Designing a nanobody against a blue copper domain protein

Our target is a blue (type 1) copper domain-containing protein from unclassified Gemmatimonadota.

The target sequence: MPLHLKRFAPWFHGAGRTSVPPAAVAGVAADVRMAIYKFGTDSVTIAAGQAVRWINDDPVEHTVTFDGTEGGSPVLPHNGTFIHRFDKPGRYTYHCTPHPFMKGVVIVK

The starting nanobody: EVQLVESGGGLVQAGESLRLSCAASGSISNAWLVGWYRQPPGKQREGVAAIFRDGYIWYAESVKGRFAISKANAKNTVYLQMNSLRPEDTAVYYCKVVNRRGEYWGQGTQVTVSS

Modelled complex:
């Protein structure tokens, strides 16, 4: 006799877990969290071919806007993420477009 | 153009409370963010608590339930109530205000929590 799966406790799924870290993504060498109008690790160093993931923890919108020709993220809402792979060694500065005092750098070896 | 002066730091025993104040030289009612950071000995400066313009309040995980941030716009003052203090809360505490022109920092006030 099949049990009524609709009656299993839905609170069992994910209950009590409010601090789960962001899931790991293959090829991402660094996470940079945007919180309280700041890139949390405003200077990161990675190897060529690796990526950085930005995560917006603020309730306001932010961007990752590269100062060179690399482009950037779309507008990132709360909990929005952006992943960018850096294939060539170099120093890649960036900022938040609506908040230009928010600045960071990725150093790629 | 916005000057910030922190006060209320000092030496306390573990488990005690302190209230920090940050007096701003100008209006904070339209600030995008008012908040507190701290720098523990030998560590990088870290965020503690902030109030955003829309009223959202952010706390670092390590202080949730023990610290409370508030502000009095009429007094241009930001507060940090610190309860159940631990030796790990020992740091220089800095006030921060962010507005359309940029970010502004106080000079800091020392909080030392002895075991």
């Amino acid at each position: 006799m099949p049990l009524h799966l609709k009656r299993f406790a839905p609170w069992f799924h994910g209950a009590g877990r409010t601090s789960v870290p962001p899931a790991a993504v293959a090829g991402v060498a660094a996470d940079v969290r945007m919180a309280i109008y700041k890139f949390g690790t405003d200077s990161v160093t990675i190897a060529a071919g690796q990526a950085v993931r930005w995560i917006n923890d603020d309730p306001v919108e932010h961007t990752v806007t590269f100062d060179g020709t690399e482009g950037g993220s779309p507008v990132l809402p709360h909990n929005g993420t952006f992943i960018h792979r850096f294939d060539k060694p170099g120093r890649y500065t960036y900022h938040c477009t609506p908040h230009p005092f928010m600045k960071g750098v990725v150093i790629v070896k | 153009e916005v000057q910030l002066v922190e006060s209320g730091g000092g030496l306390v025993q573990a488990g005690e409370s302190l209230r920090l104040s940050c007096a701003a030289s100008g209006s904070i009612s339209n600030a995008w963010l008012v908040g507190w950071y701290r720098q523990p000995p030998g560590k990088q400066r870290e965020g503690v608590a902030a109030i955003f313009r829309d009223g959202y309040i952010w706390y670092a995980e390590s202080v949730k339930g023990r610290f409370a941030i508030s502000k009095a716009n009429a007094k241009n003052t930001v507060y940090l109530q610190m309860n159940s203090l631990r030796p790990e809360d020992t740091a220089v505490y800095y006030c921060k205000v962010v507005n359309r022109r940029g970010e502004y920092w106080g000079q800091g006030t020392q909080v030392t929590v002895s075991s």

Every structure and binding effect we discuss is computed, and none is measured.

We begin by changing the binder's phenylalanine 52 to histidine, numbering sequentially along each chain. This CDR2 residue rests against the target's Tyr37, Asp58, Pro59 and Val60. For this variant, we'd expect weaker binding than for the parent sequence, our best design so far. No reliable bound arrangement emerges, perhaps because a smaller, polar ring suits this largely nonpolar patch poorly.

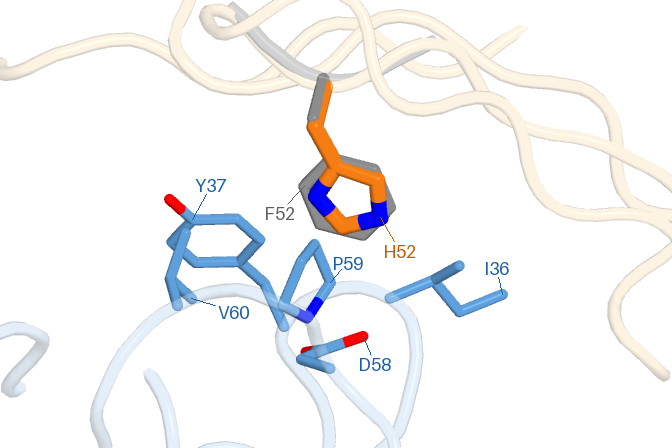
Phenylalanine 52 to histidine is overlaid on the parent's pose, with the old side chain gray, the new one orange, and target Ile36, Tyr37, Asp58, Pro59 and Val60 blue. These views use one predicted model apiece and draw its polar contacts as dashes; the text goes by what most predictions agree on, which may be fewer bonds.

Next is leucine 33 to tryptophan, in CDR1, where the leucine touches target Ile36 and Tyr37. Under this substitution, predicted affinity moves downward. The binder's placement becomes uncertain, and the large indole may simply lack room.

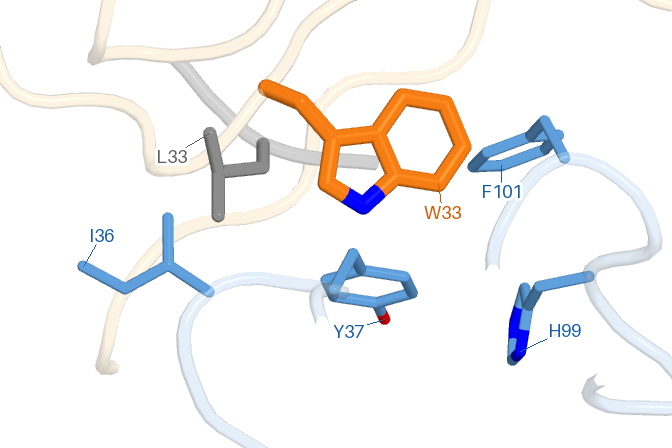
Leucine 33 to tryptophan appears beside target Ile36, Tyr37, His99 and Phe101.

Now we pair tryptophan 32 to leucine with tryptophan 58 to histidine. The first tryptophan, in CDR1, covers target Tyr37, His99 and Phe101; the second, in CDR2, meets target Ile36. Modelled binding after these changes is reduced, with no dependable pose. Both remove nonpolar surface, so either could be responsible.

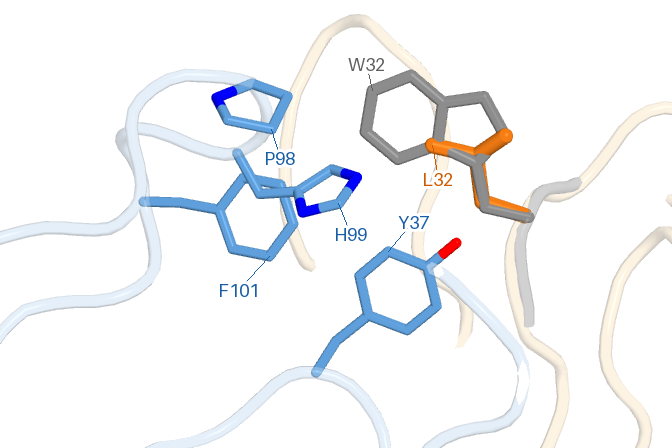
Tryptophan 32 to leucine is shown with target Tyr37, Pro98, His99 and Phe101.

In CDR3, we take asparagine 99 to arginine and glycine 102 to leucine. Both original residues only graze target Phe101. Here we'd expect binding to be weaker than the parent's. The complex is poorly defined; added bulk or lost glycine flexibility might disturb the loop.

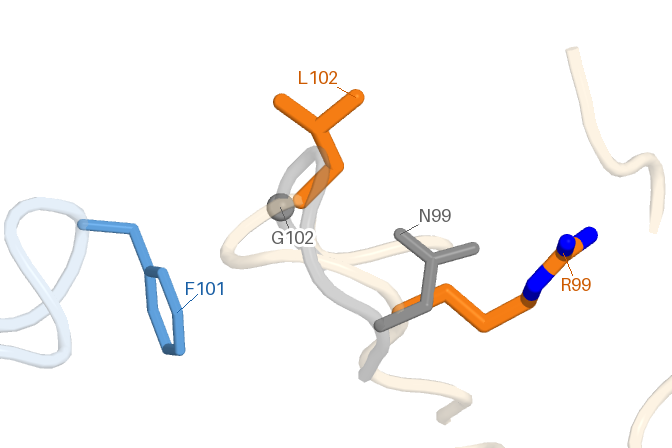
Asparagine 99 to arginine and glycine 102 to leucine appear with target Phe101.

Back in CDR2, we change tyrosine 56 to isoleucine, where the tyrosine lies against target Pro59. Predicted affinity moves upward, and this becomes the parent sequence. Ile56 keeps the proline contact, although binder Trp32 loses touch with target Phe101. A compact hydrocarbon side chain may fit the proline ring more comfortably.

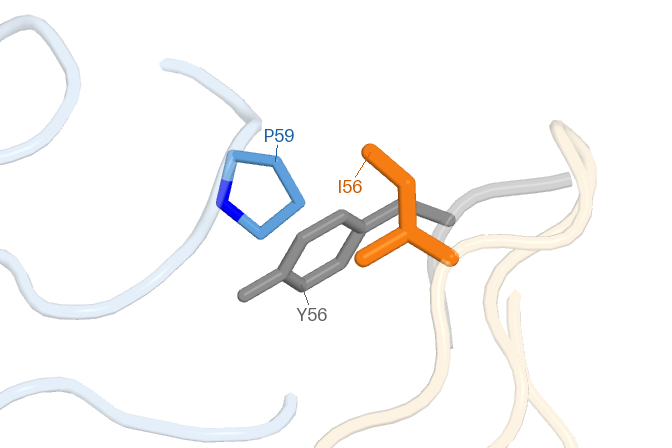
Tyrosine 56 to isoleucine is drawn beside target Pro59.

Consider glutamate 103 to tyrosine, at a CDR3 position that leans on target Phe101. Computed binding afterward is sharply reduced, and the binder has no convincing placement. Pairing aromatic rings sounds attractive, but the new ring may not fit, or the glutamate's charge may matter.

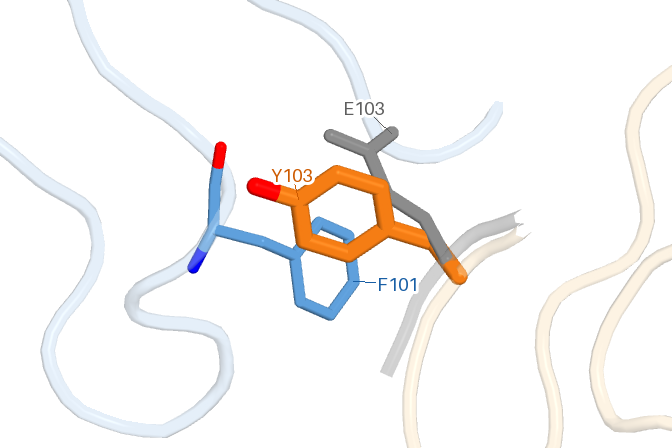
Glutamate 103 to tyrosine appears with target Phe101.

We next change tryptophan 32 to methionine. The tryptophan now touches target Tyr37 and His99. For this variant, we'd expect much weaker binding than the parent's. We have no trustworthy new contacts, but a flexible chain probably replaces a broad, flat face poorly against those rings.

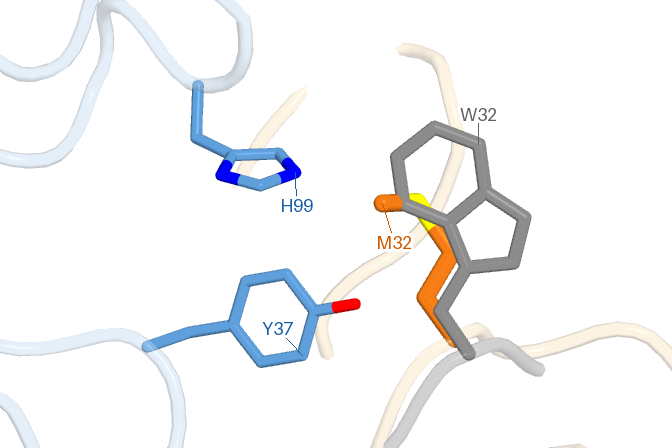
Tryptophan 32 to methionine is shown near target Tyr37 and His99.

Then come leucine 33 to tyrosine and phenylalanine 52 to leucine. Both original residues contact target Ile36 and Tyr37, and the phenylalanine also reaches target Asp58 and Pro59. Under this pair, predicted affinity falls steeply, leaving the pose unresolved. Adding a ring at one position apparently does not compensate for removing one at the other, though we cannot apportion the loss.

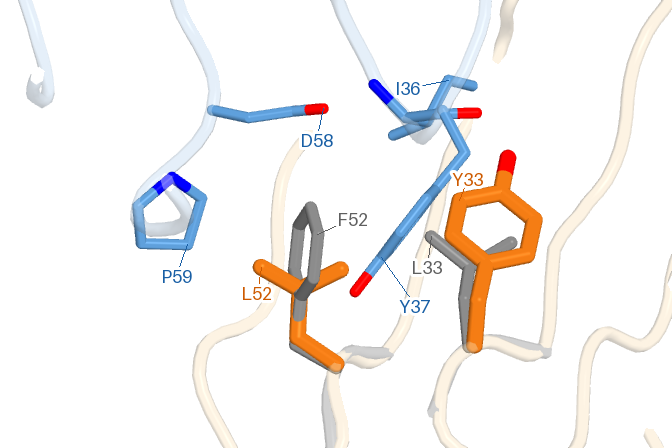
Leucine 33 to tyrosine and phenylalanine 52 to leucine appear with target Ile36, Tyr37, Asp58 and Pro59.

Another variant combines leucine 33 to phenylalanine with alanine 50 to aspartate. The leucine meets target Ile36 and Tyr37, and the alanine, in CDR2, touches that same isoleucine. Modelled binding is greatly reduced, without a credible bound arrangement. Crowding from the ring and burial of a charge against hydrocarbon are both plausible causes.

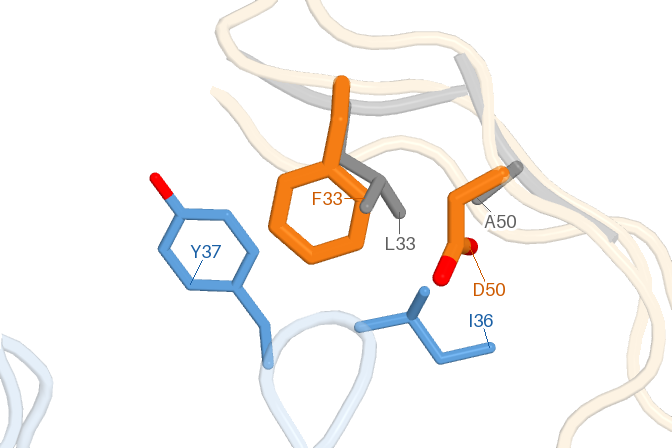
Leucine 33 to phenylalanine and alanine 50 to aspartate are drawn with target Ile36 and Tyr37.

Now take isoleucine 56 to threonine with glycine 102 to arginine. The isoleucine sits on target Pro59, while the glycine brushes target Phe101. We'd expect this variant to bind far more weakly than the parent, and its placement is unclear. Threonine may be too polar for the proline contact, or arginine may disrupt CDR3.

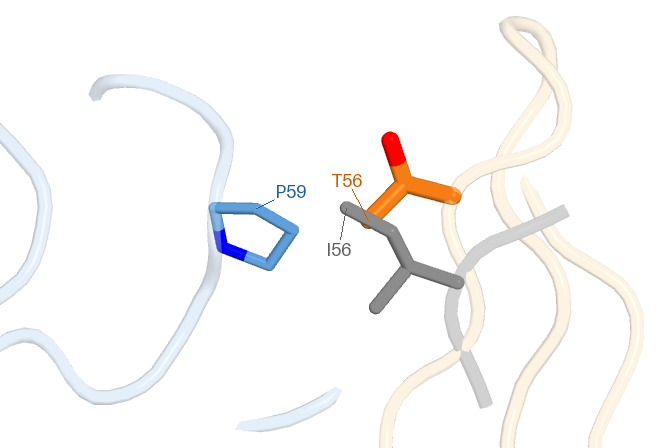
Isoleucine 56 to threonine appears beside target Pro59.

What about leucine 33 to valine, at the contact with target Ile36 and Tyr37? Predicted affinity moves downward. Valine still touches both residues, but the binder shifts, perhaps to accommodate its shorter reach. Together with the tryptophan result, this suggests a site suited to leucine's size and shape.

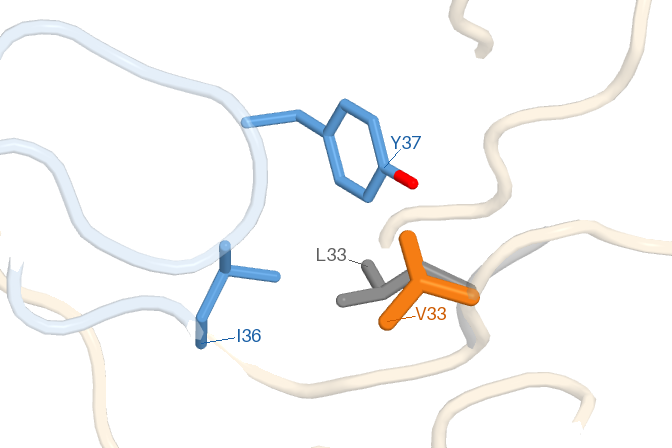
Leucine 33 to valine is shown with target Ile36 and Tyr37.

We turn to tyrosine 59 to leucine, at a CDR2 position with no consistent target contact. Computed binding is improved, so Leu59 joins Ile56 in the parent sequence. The leucine makes no lasting contact either, so the contacts do not explain the gain.

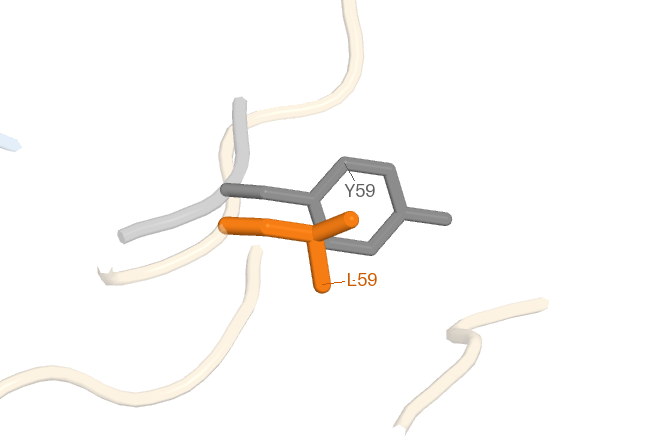
Tyrosine 59 to leucine is shown with no target residue close enough to draw.

Next we combine aspartate 54 to serine with lysine 96 to arginine. The aspartate, in CDR2, has no regular target partner; the lysine, in CDR3, currently hydrogen-bonds to the backbone of target Tyr37. We'd expect stronger binding than the parent's, and both substitutions carry forward. The binder repositions, with Arg96 hydrogen-bonding to the backbone of target Ile36 and Tyr37 and resting against target Lys38, while binder Ser54 gains no stable contact. Arginine's broad, donor-rich tip is a plausible explanation, although the serine could contribute indirectly.

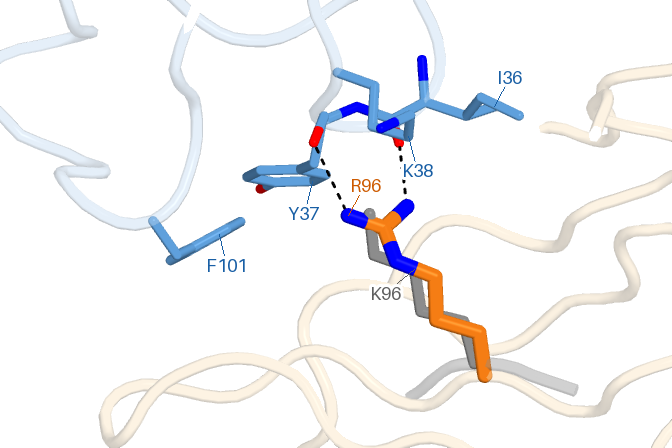
Lysine 96 to arginine appears with target Ile36, Tyr37, Lys38 and Phe101.

From that parent, we change phenylalanine 52 to methionine. The ring spans target Ile36, Tyr37, Asp58 and Pro59. Under this substitution, predicted affinity drops a long way. The pose changes, and methionine retains only target Tyr37 and Pro59. A rigid, nonpolar ring seems to bridge these two target loops better than methionine or histidine can.

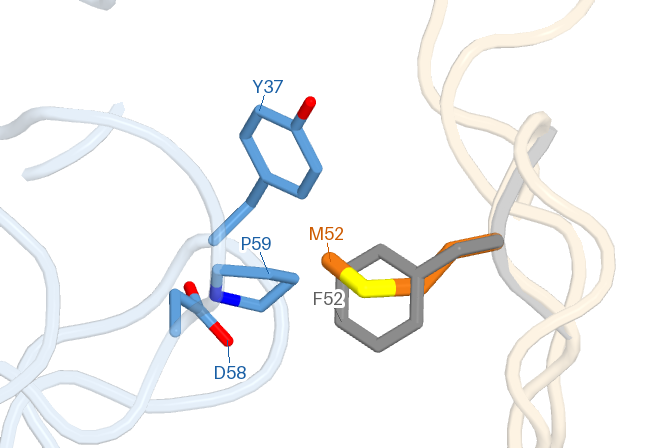
Phenylalanine 52 to methionine is drawn with target Tyr37, Asp58 and Pro59.

We then pair tryptophan 58 to tyrosine with arginine 96 to lysine. The tryptophan covers target Ile36, while the arginine engages the target's backbone at Ile36 and Tyr37 and touches its Lys38. Modelled binding is much reduced, and no reliable pose remains. Earlier parents docked with lysine, so the smaller ring may share the blame, but the effects are not separated.

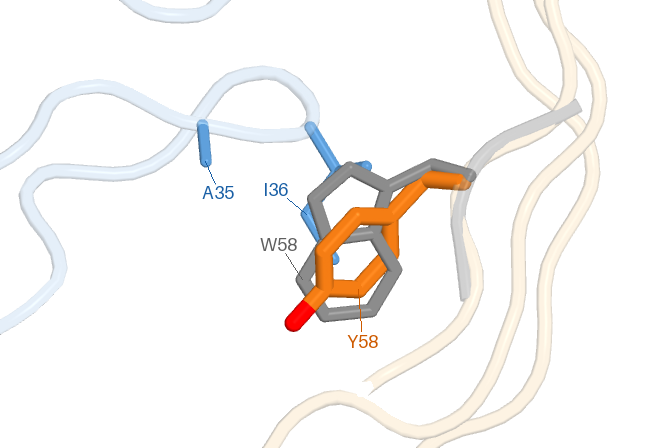
Tryptophan 58 to tyrosine appears near target Ala35 and Ile36.

Now consider arginine 96 to tryptophan, replacing the side chain that makes those backbone hydrogen bonds and meets target Lys38. We'd expect far weaker binding than the parent's. The tryptophan finds no stable contact, the binder moves, and its Glu103 loses target Phe101. A stiff indole probably cannot reproduce arginine's reach and hydrogen bonding.

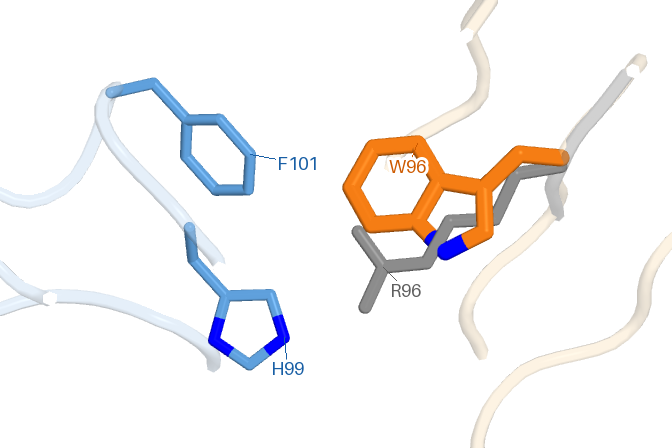
Arginine 96 to tryptophan is shown with target His99 and Phe101.

The best design therefore carries aspartate 54 to serine, tyrosine 56 to isoleucine, tyrosine 59 to leucine and lysine 96 to arginine. It is predicted to bind far better than the starting nanobody, with moderate confidence in the modelled interface.

Its sequence: EVQLVESGGGLVQAGESLRLSCAASGSISNAWLVGWYRQPPGKQREGVAAIFRSGIIWLAESVKGRFAISKANAKNTVYLQMNSLRPEDTAVYYCRVVNRRGEYWGQGTQVTVSS

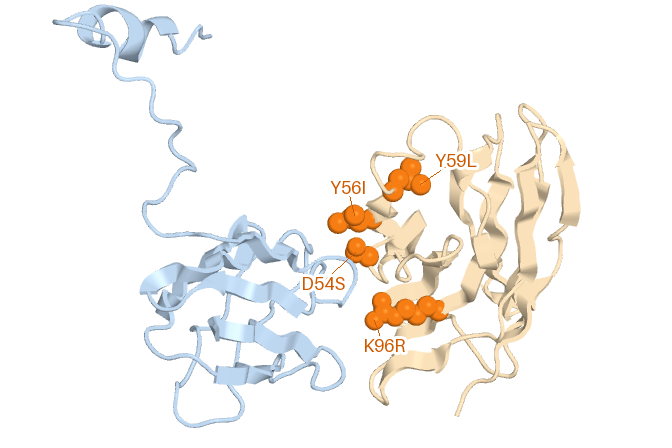
The final complex shows the target in pale blue and the binder in pale orange, with side chains that differ from the start as orange spheres.

So what does this target want? The predictions favor closely fitted, mostly nonpolar contacts with its loops. Around target Ile36 and Tyr37, that means the binder's medium-sized Leu33 and aromatic Phe52, with small Ala50 and broad Trp58 also covering the isoleucine, though those two are only varied alongside other positions. Target Pro59 takes binder Phe52 and a compact hydrophobic residue, Ile56, while target Tyr37 and His99 take the wide ring of binder Trp32. Binder Val98 and Glu103 meet target Phe101, and the binder's own framework Tyr37 meets target Ile36 and Lys38.

For polar contact, the predictions favor a long hydrogen-bond donor at binder position 96 that reaches the target's backbone, with arginine doing best in the company of Ser54. They also favor binder Leu59, for unexplained reasons. They argue against resizing binder Leu33, giving up the rings of Trp32 or Phe52, and putting bulky aromatics in place of Arg96 or Glu103.